Mutations in an antibody Fv modelled against a TonB C-terminal domain-containing protein

The target is a TonB C-terminal domain-containing protein from Sphingomonadaceae, of which the sequence shown may be a single domain. Its site is mainly helical, with contributions from loop and strand residues.

Target sequence: MITAILLAAQLAGASPMPMPPQDWSALHPLPYSRDPDDGANLSSFVRAEVKAGRCNAATPSPQGYVLKVDLAVLVGAGGQPKRVVPRAIACPSVEQYAAGLVSSMARGNIAPGVADIDTWYRTSLTFSWSA

Starting Fv: VH: EVQLVESGGGLVKPGGSLKLSCAASGFTFDVYFMSWVRQTPEKRLEWVATIVGDGKFKSYPDSVKGRFTISRDNAKNTLYLQMSSLRSEDTAMYYCARLDFFGAYWGQGTLVTVSS VL: DIEMTQSHKFMSTSVGDRVSITCKASQDIDDKLAWYQQKPGQSPKLLLYSASTRATGVPDRFTGSGSGTDFTFTISSVNAEDLAVYYCQQYFDFLFTFGGGTKVEIK

Predicted starting complex, target first:
């Protein structure tokens, strides 16, 4: 359809974004210099989103509920995170919360010795709470 | 309705300290991450601190890191900003804010003036 | 830090005109961009989030577009009450940076 092509061209005015590979299993873990706090300690916002019905990605556990967010992180030659991409889980607020946490945890906190080429890494945050 | 009311601003000499407070009401305070944002005399908006709901994660820009400390008392529904080693460029209106991804709530601000 | 640039500090307009304000991010922020309106003596008020979604109660004349690094805020037909400073803000991370602001005024 000509109309669909014109709409896509209108939306394509933004610069292309670097994207992680489709398969994250080959990515090395994000090498933090200092271990950040576990995502479980940061769970009150995530619990509220699940309780409000805005997120259905939590799974049951013996102690209550667990929600894991996987993230890909592009690290530039200077060792700073250039892009943090959460895996989509149909929970935009939780995805963005997790991305914001990882961006902040990684800032100034990536192990030295990274090559001078932009490199994708993987990491995750696990949120948990009792029923 | 969400209400955020800042207090504790005033005139202080360079090198001095102030502690700002923000009384929150109309929402479940301990669920939400909270922020301080300042507006300079030139009308620039500058983020200065964020703290998550349980208080265990805090973030700051380099311009205030090491000089400002954000904290919260969830039992009192109160957000704090402890400022030290104040400089003239810290002169600004300081807003308490709840900057949700789908909404935003701001207080009226409290003025901090750093001058000799 | 993610730097947010609004290239015009002032935009001259008349009531009924269409006004567009641009904002550029120093890195890709996806659609994690908000637009605020600040009238004299008031706190900032959220108009748009996710680059294009209107906050509750915001009139249809306020629209936004863009993703990645280049964003546009548009008032389709300016009212007298729209004379304010408009700020973009990224929320891609917790270092919430703001653009320098664009004042919409009549000349």
């Amino acid at each position: 359809m000509i109309t669909a092509i014109l709409l896509a061209a209108q939306l394509a005015g933004a610069s292309p974004m670097p994207m992680p590979p489709q398969d994250w299993s080959a990515l090395h873990p994000l090498p933090y210099s200092r271990d950040p706090d576990d995502g479980a300690n940061l769970s009150s916002f995530v619990r509220a989103e699940v309780k409000a019905g805005r997120c259905n990605a939590a799974t049951p556990s013996p102690q209550g509920y667990v929600l894991k967010v996987d993230l890909a992180v592009l690290v530039g030659a200077g060792g700073q995170p250039k892009r943090v991409v959460p895996r989509a889980i149909a929970c935009p607020s939780v995805e963005q919360y997790a991305a914001g946490l990882v961006s902040s945890m990684a800032r100034g906190n990536i192990a030295p010795g990274v090559a001078d080429i932009d490199t994708w890494y993987r990491t995750s945050l696990t949120f948990s709470w009792s029923a | 309705e969400v209400q955020l009311v800042e207090s504790g601003g005033g005139l202080v000499k360079p090198g001095g300290s102030l502690k700002l407070s923000c009384a929150a009401s109309g929402f479940t305070f301990d669920v939400y991450f909270m922020s301080w944002v300042r507006q300079t005399p030139e009308k620039r908006l500058e983020w200065v601190a964020t703290i998550v709901g349980d208080g265990k994660f805090k973030s700051y820009p380099d311009s205030v890191k090491g000089r400002f400390t954000i904290s919260r008392d969830n039992a009192k529904n109160t957000l704090y900003l402890q400022m030290s080693s104040l400089r003239s460029e810290d002169t600004a209106m300081y807003y308490c804010a709840r900057l949700d991804f789908f909404g935003a709530y701001w207080g009226q601000g409290t003025l901090v003036t750093v001058s000799s | 830090d993610i730097e947010m640039t609004q290239s015009h500090k002032f935009m001259s307009t008349s009531v009924g005109d269409r006004v567009s304000i641009t904002c550029k991010a120093s890195q890709d922020i996806d659609d994690k961009l908000a637009w605020y309106q600040q009238k004299p003596g008031q706190s900032p008020k959220l108009l748009l989030y996710s680059a294009s979604t209107r906050a509750t109660g915001v009139p249809d004349r306020f629209t936004g577009s863009g993703s990645g690094t280049d964003f546009t805020f548009t008032i389709s037909s300016v009212n007298a009450e729209d004379l304010a400073v408009y700020y973009c803000q990224q929320y891609f991370d917790f270092l919430f940076t703001f653009g320098g602001g664009t004042k919409v005024e009549i000349k």

All effects described here are computed from the interfaces of predicted structures, with nothing measured experimentally. Binder residues are marked HC (heavy chain) or LC (light chain), and unmarked residues belong to the target. Numbering is sequential along each chain.

In the starting model, HC Phe33, HC Phe57, HC Phe101 and LC Phe94 cover a largely hydrophobic surface that includes Phe45, Tyr97, Leu101 and Met105. Binder aspartates form salt bridges with Arg83 and Arg107.

(1) LC p.Asp30Ile/p.Lys32Asn, in CDR-L1, is predicted to be deleterious relative to the start. LC Asp30 originally grazes Met17 and Arg83, while LC Lys32 rests against Gln96. The variant loses both charges and cannot be placed reliably, so its contacts offer no explanation. The starting design is retained.

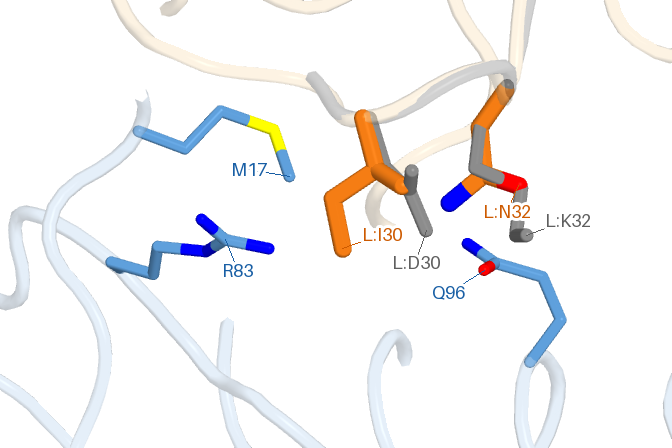
LC p.Asp30Ile/p.Lys32Asn is overlaid on the earlier pose, with old side chains in gray, new ones in orange, and target Met17, Arg83 and Gln96 in blue. The close-ups each come from a single predicted structure, whose polar contacts are dashed; the discussion ignores those that don't recur across predictions.

(2) HC p.Asp54Glu/p.Phe102Tyr is predicted to be strongly beneficial. In CDR-H2, HC Asp54 only brushes the target, whereas HC Glu54 lies against Asn41 and Leu42 and hydrogen-bonds to the Ser43 and Ser44 backbone and the Ser44 side chain. The extra methylene probably brings the carboxylate within reach. In CDR-H3, HC Tyr102 keeps the contact with Ser93 and adds Glu49. Both mutations are carried forward, their separate contributions unresolved.

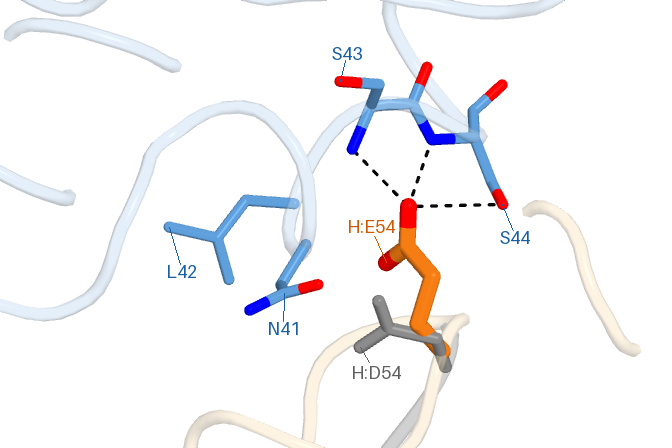
HC p.Asp54Glu is shown with target Asn41, Leu42, Ser43 and Ser44.

(3) For HC p.Glu54Asp/p.Tyr102Asp, the predicted effect is deleterious relative to the best design so far. HC Asp54 touches Asn41 and bonds to the Leu42 backbone but loses the serine bonds, although HC Asp30 gains a backbone bond to Ser44. HC Asp102 makes no lasting contact, perhaps because a short acid is poorly suited to sit near Glu49. Either loss may matter, and neither mutation is kept.

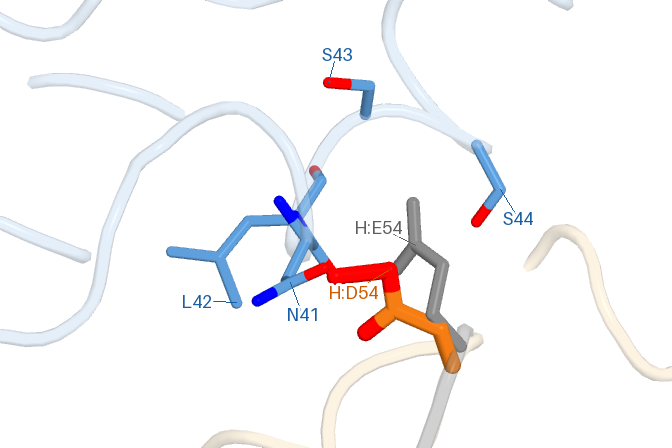
HC p.Glu54Asp appears beside target residues Asn41 to Ser44.

(4) HC p.Glu54Phe is predicted to be strongly deleterious and is discarded. No dependable pose replaces the glutamate's contacts along Asn41 to Ser44. A phenyl ring cannot accept those hydrogen bonds and may be too bulky for this polar spot.

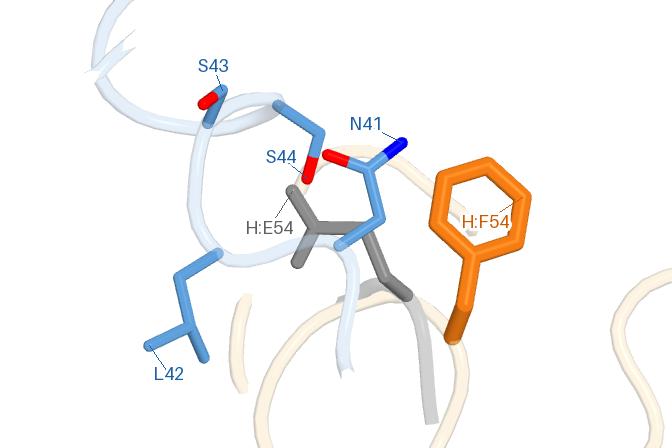
Target Asn41, Leu42, Ser43 and Ser44 are drawn with HC p.Glu54Phe.

(5) The CDR-H3 mutation HC p.Phe101Gly is predicted to be strongly deleterious. HC Phe101 sits against Phe45, Ser93, Gln96 and Tyr97, bridging two helical stretches, and without it the Fv's placement is uncertain. Glycine probably leaves a cavity and may loosen the loop. Phenylalanine stays.

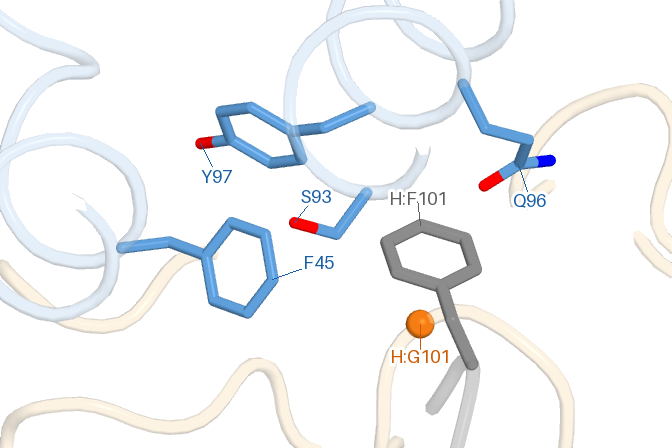
HC p.Phe101Gly is overlaid on the earlier pose with target Phe45, Ser93, Gln96 and Tyr97.

(6) Together, HC p.Phe57Lys/LC p.Tyr91Ser are predicted to be strongly deleterious. In CDR-H2, HC Phe57 covers Leu42, Leu101, Ser104 and Met105, whereas the lysine forms a salt bridge with Asp37 in a shifted pose. In CDR-L3, LC Tyr91 touches Gln96 and bonds to it through its backbone, but the serine holds no stable contact. The new charge pair apparently cannot offset the combined losses, and both mutations are dropped.

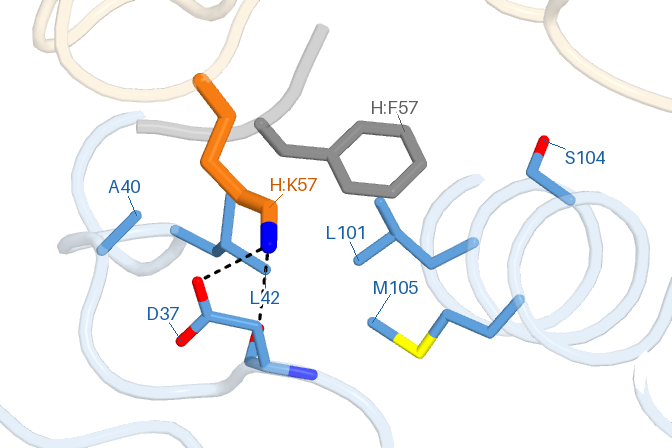
HC p.Phe57Lys is shown with target Asp37, Ala40, Leu42, Leu101, Ser104 and Met105.

(7) HC p.Glu54Tyr/LC p.Phe92Glu has a strongly deleterious predicted effect and is not kept. The variant, which has no reliable pose, gives up the hydrogen-bonding HC Glu54 and a CDR-L3 ring that skims Arg83, Val84, Gln96 and Ala99. An aromatic residue at HC position 54 is a plausible cause, given round 4, but the LC mutation may contribute.

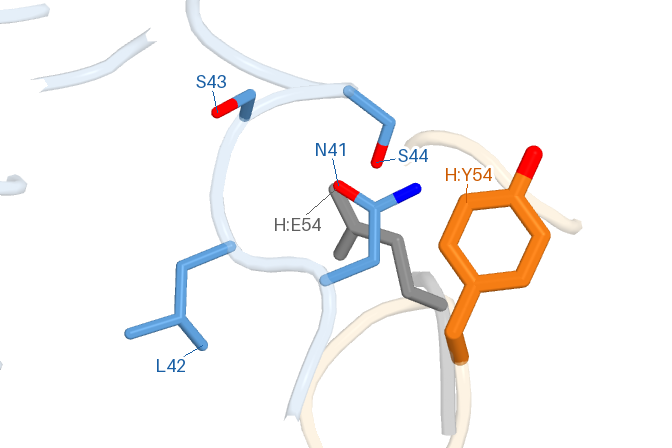
HC p.Glu54Tyr appears with target residues Asn41 to Ser44.

(8) HC p.Phe101His is predicted to be strongly deleterious and is set aside. The model cannot settle on a placement. Histidine preserves a ring but is smaller and more polar, which suggests that the surface around Phe45 and Tyr97 calls for hydrophobic bulk.

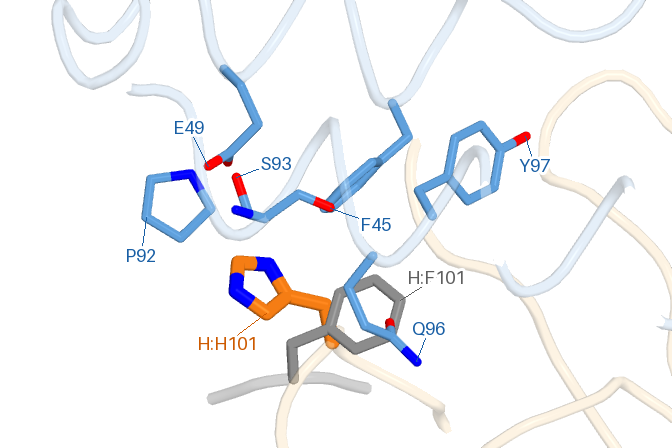
HC p.Phe101His is overlaid on the earlier pose with target Phe45, Glu49, Pro92, Ser93, Gln96 and Tyr97.

(9) On its own, LC p.Lys32Asn is predicted to be roughly neutral. The asparagine keeps the contact with Gln96 and adds a hydrogen bond to it, while LC Tyr91 loses its hold on that residue. Elsewhere, HC Ser59 bonds to Ser104, LC Asp93 bonds to Ser103, and LC Asp1 pairs with Arg107. Gains and losses seem to cancel, and lysine is retained. This points to LC p.Asp30Ile, or the pairing, as the liability in round 1, although the background differs.

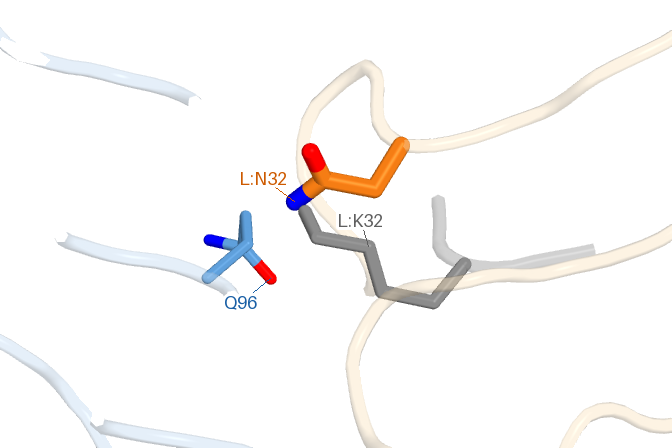
LC p.Lys32Asn is shown beside target Gln96.

(10) With HC p.Phe101Gln, the change is predicted to be strongly deleterious, and phenylalanine again stays. No trustworthy pose emerges. Like glycine and histidine, a flexible polar amide presumably cannot supply the broad nonpolar face that meets Phe45 and Tyr97.

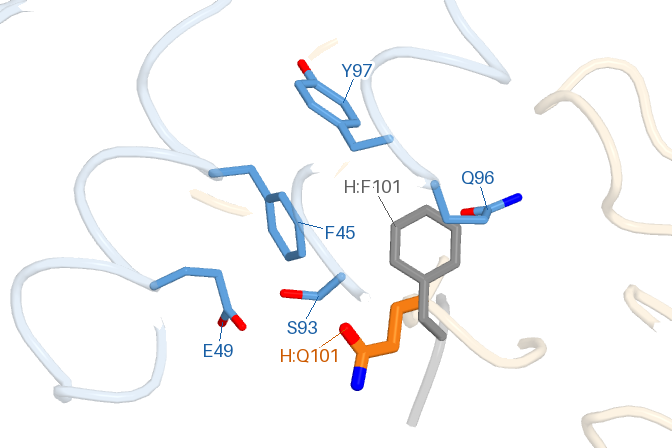
HC p.Phe101Gln is overlaid on the earlier pose with target Phe45, Glu49, Ser93, Gln96 and Tyr97.

(11) HC p.Val31Phe/LC p.Asp28Tyr is predicted to be beneficial. In CDR-H1, HC Val31 touches only Ala48, whereas HC Phe31 also reaches Arg47, and its backbone bonds to Ser44 and the Phe45 backbone. In CDR-L1, LC Tyr28 keeps Met17 and adds Arg83. HC Asp30 gains a backbone bond to Ser44, HC Tyr102 bonds to Arg54, and LC Leu95 meets Arg107. The larger rings may seat the loops more snugly, though neither is tested alone. Both are carried forward.

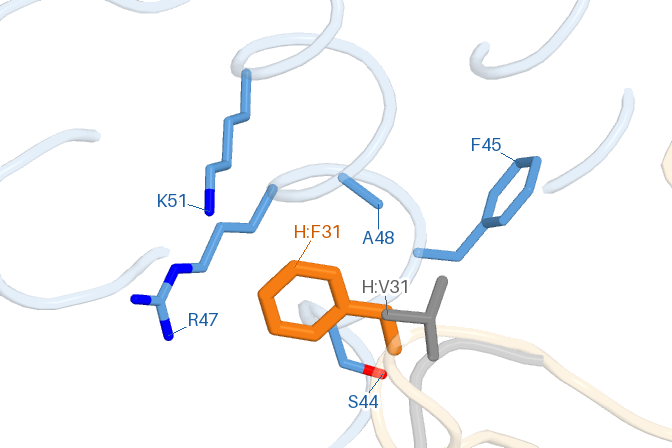
HC p.Val31Phe is shown with target Ser44, Phe45, Arg47, Ala48 and Lys51.

(12) The CDR-H2 mutation HC p.Lys56Ser is predicted to be beneficial and joins the best design so far. The lysine merely leans on Asn41, while the serine hydrogen-bonds to that residue's backbone. A short hydroxyl side chain probably fits here more precisely than a long, mobile cation.

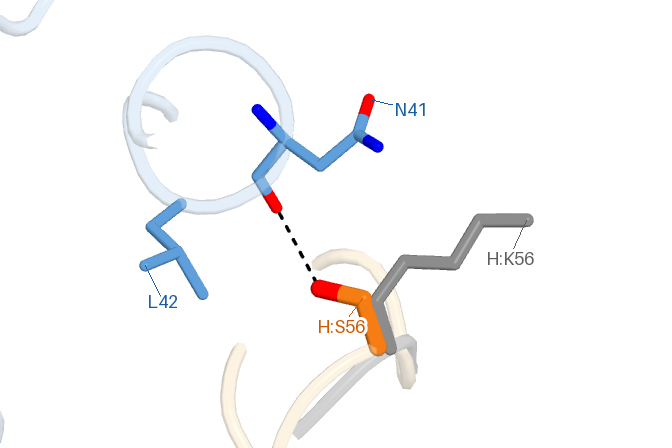
Target Asn41 and Leu42 are drawn with HC p.Lys56Ser.

(13) HC p.Phe33Met, in CDR-H1, is predicted to be strongly deleterious and is discarded. The ring lies against Phe45 and Tyr97, but methionine finds no steady partner. The Fv moves, and HC Phe31 loses its backbone bonds and its Arg47 contact. Hydrophobicity alone seems insufficient, and the flat, rigid ring may help position the loop.

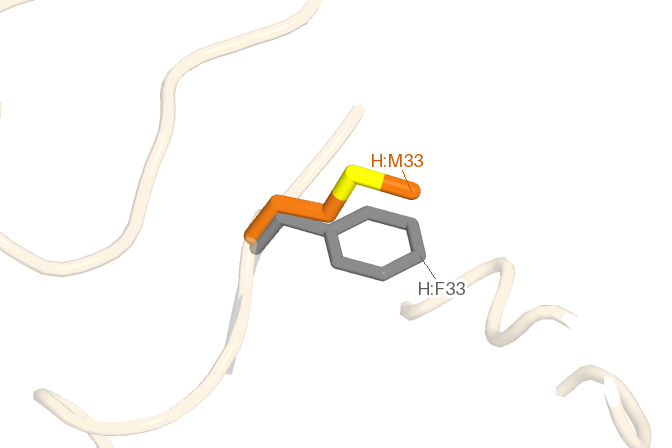
HC p.Phe33Met is shown with the old binder overlaid on the new pose and no target residue near enough to draw.

(14) For HC p.Tyr32Val/p.Ser59Asn, the prediction is strongly deleterious. HC Tyr32 in CDR-H1 rests on Phe45, and HC Ser59 in CDR-H2 bonds to Ser104, but neither replacement keeps a stable contact. The pose changes, and the backbone bonds from HC Asp30 and HC Phe31 disappear. Valine may be too short or asparagine too large, and this round cannot distinguish the two. Neither is kept.

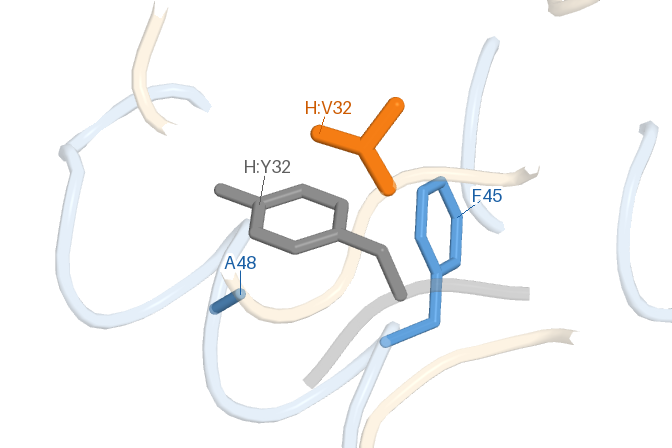
HC p.Tyr32Val appears with target Phe45 and Ala48.

(15) HC p.Val52Ile/LC p.Phe92Tyr is predicted to be strongly deleterious and is not adopted. Beforehand, HC Val52 in CDR-H2 nestles against Leu42 and Tyr97, and the LC Phe92 backbone bonds to Gln96. Each mutation adds a little bulk, so crowding is possible, but without a reliable pose the cause remains open.

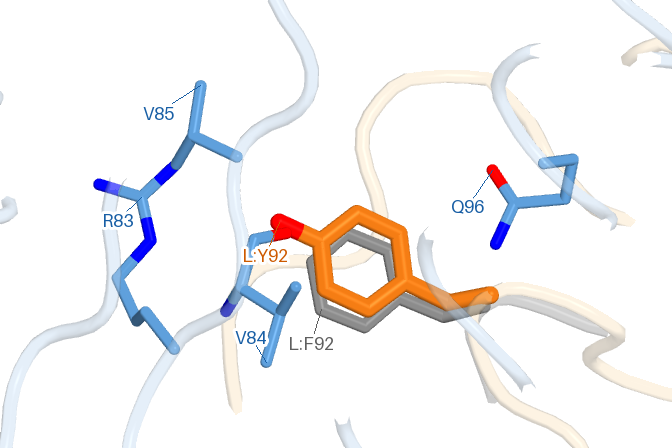
LC p.Phe92Tyr is overlaid on the earlier pose with target Arg83, Val84, Val85 and Gln96.

The best design overall comes from round 12 and carries HC p.Val31Phe/p.Asp54Glu/p.Lys56Ser/p.Phe102Tyr and LC p.Asp28Tyr. Together these mutations are predicted to be strongly beneficial relative to the start, and the interface is modelled with confidence.

Final Fv: VH: EVQLVESGGGLVKPGGSLKLSCAASGFTFDFYFMSWVRQTPEKRLEWVATIVGEGSFKSYPDSVKGRFTISRDNAKNTLYLQMSSLRSEDTAMYYCARLDFYGAYWGQGTLVTVSS VL: DIEMTQSHKFMSTSVGDRVSITCKASQYIDDKLAWYQQKPGQSPKLLLYSASTRATGVPDRFTGSGSGTDFTFTISSVNAEDLAVYYCQQYFDFLFTFGGGTKVEIK

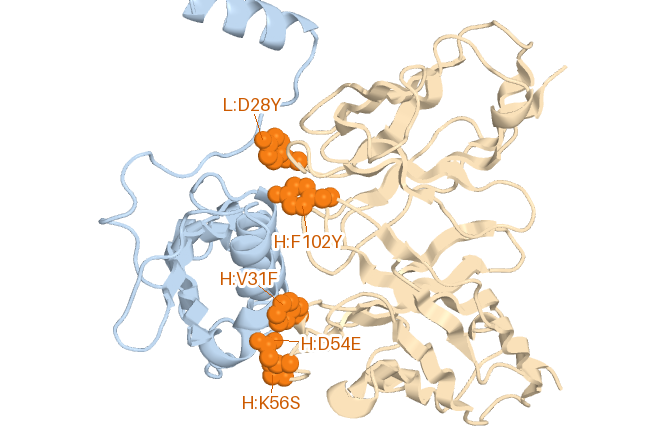
The whole final complex is shown with the target in pale blue, the binder in pale orange, and side chains that differ from the start as orange spheres.

The predictions favor a binder that covers Phe45 and Tyr97 with nonpolar aromatic rings, with the clearest evidence for HC Phe33 and HC Phe101. HC Tyr32, HC Val52, HC Phe57 and LC Phe94 extend this cover across Leu42, Leu101 and Met105, though none is tested alone. Along Asn41 to Ser44, the models prefer hydrogen-bonding side chains of suitable reach, namely HC Glu54 and HC Ser56. At the rim, HC Phe31, HC Tyr102 and LC Tyr28 are favored as members of paired mutations, and the CDR-L3 backbone holds Gln96.

The predictions argue against small or polar residues at HC position 101, methionine at HC position 33 and aromatic rings at HC position 54. They also suggest that a new salt bridge or hydrogen bond is no assurance of a gain when existing packing is lost.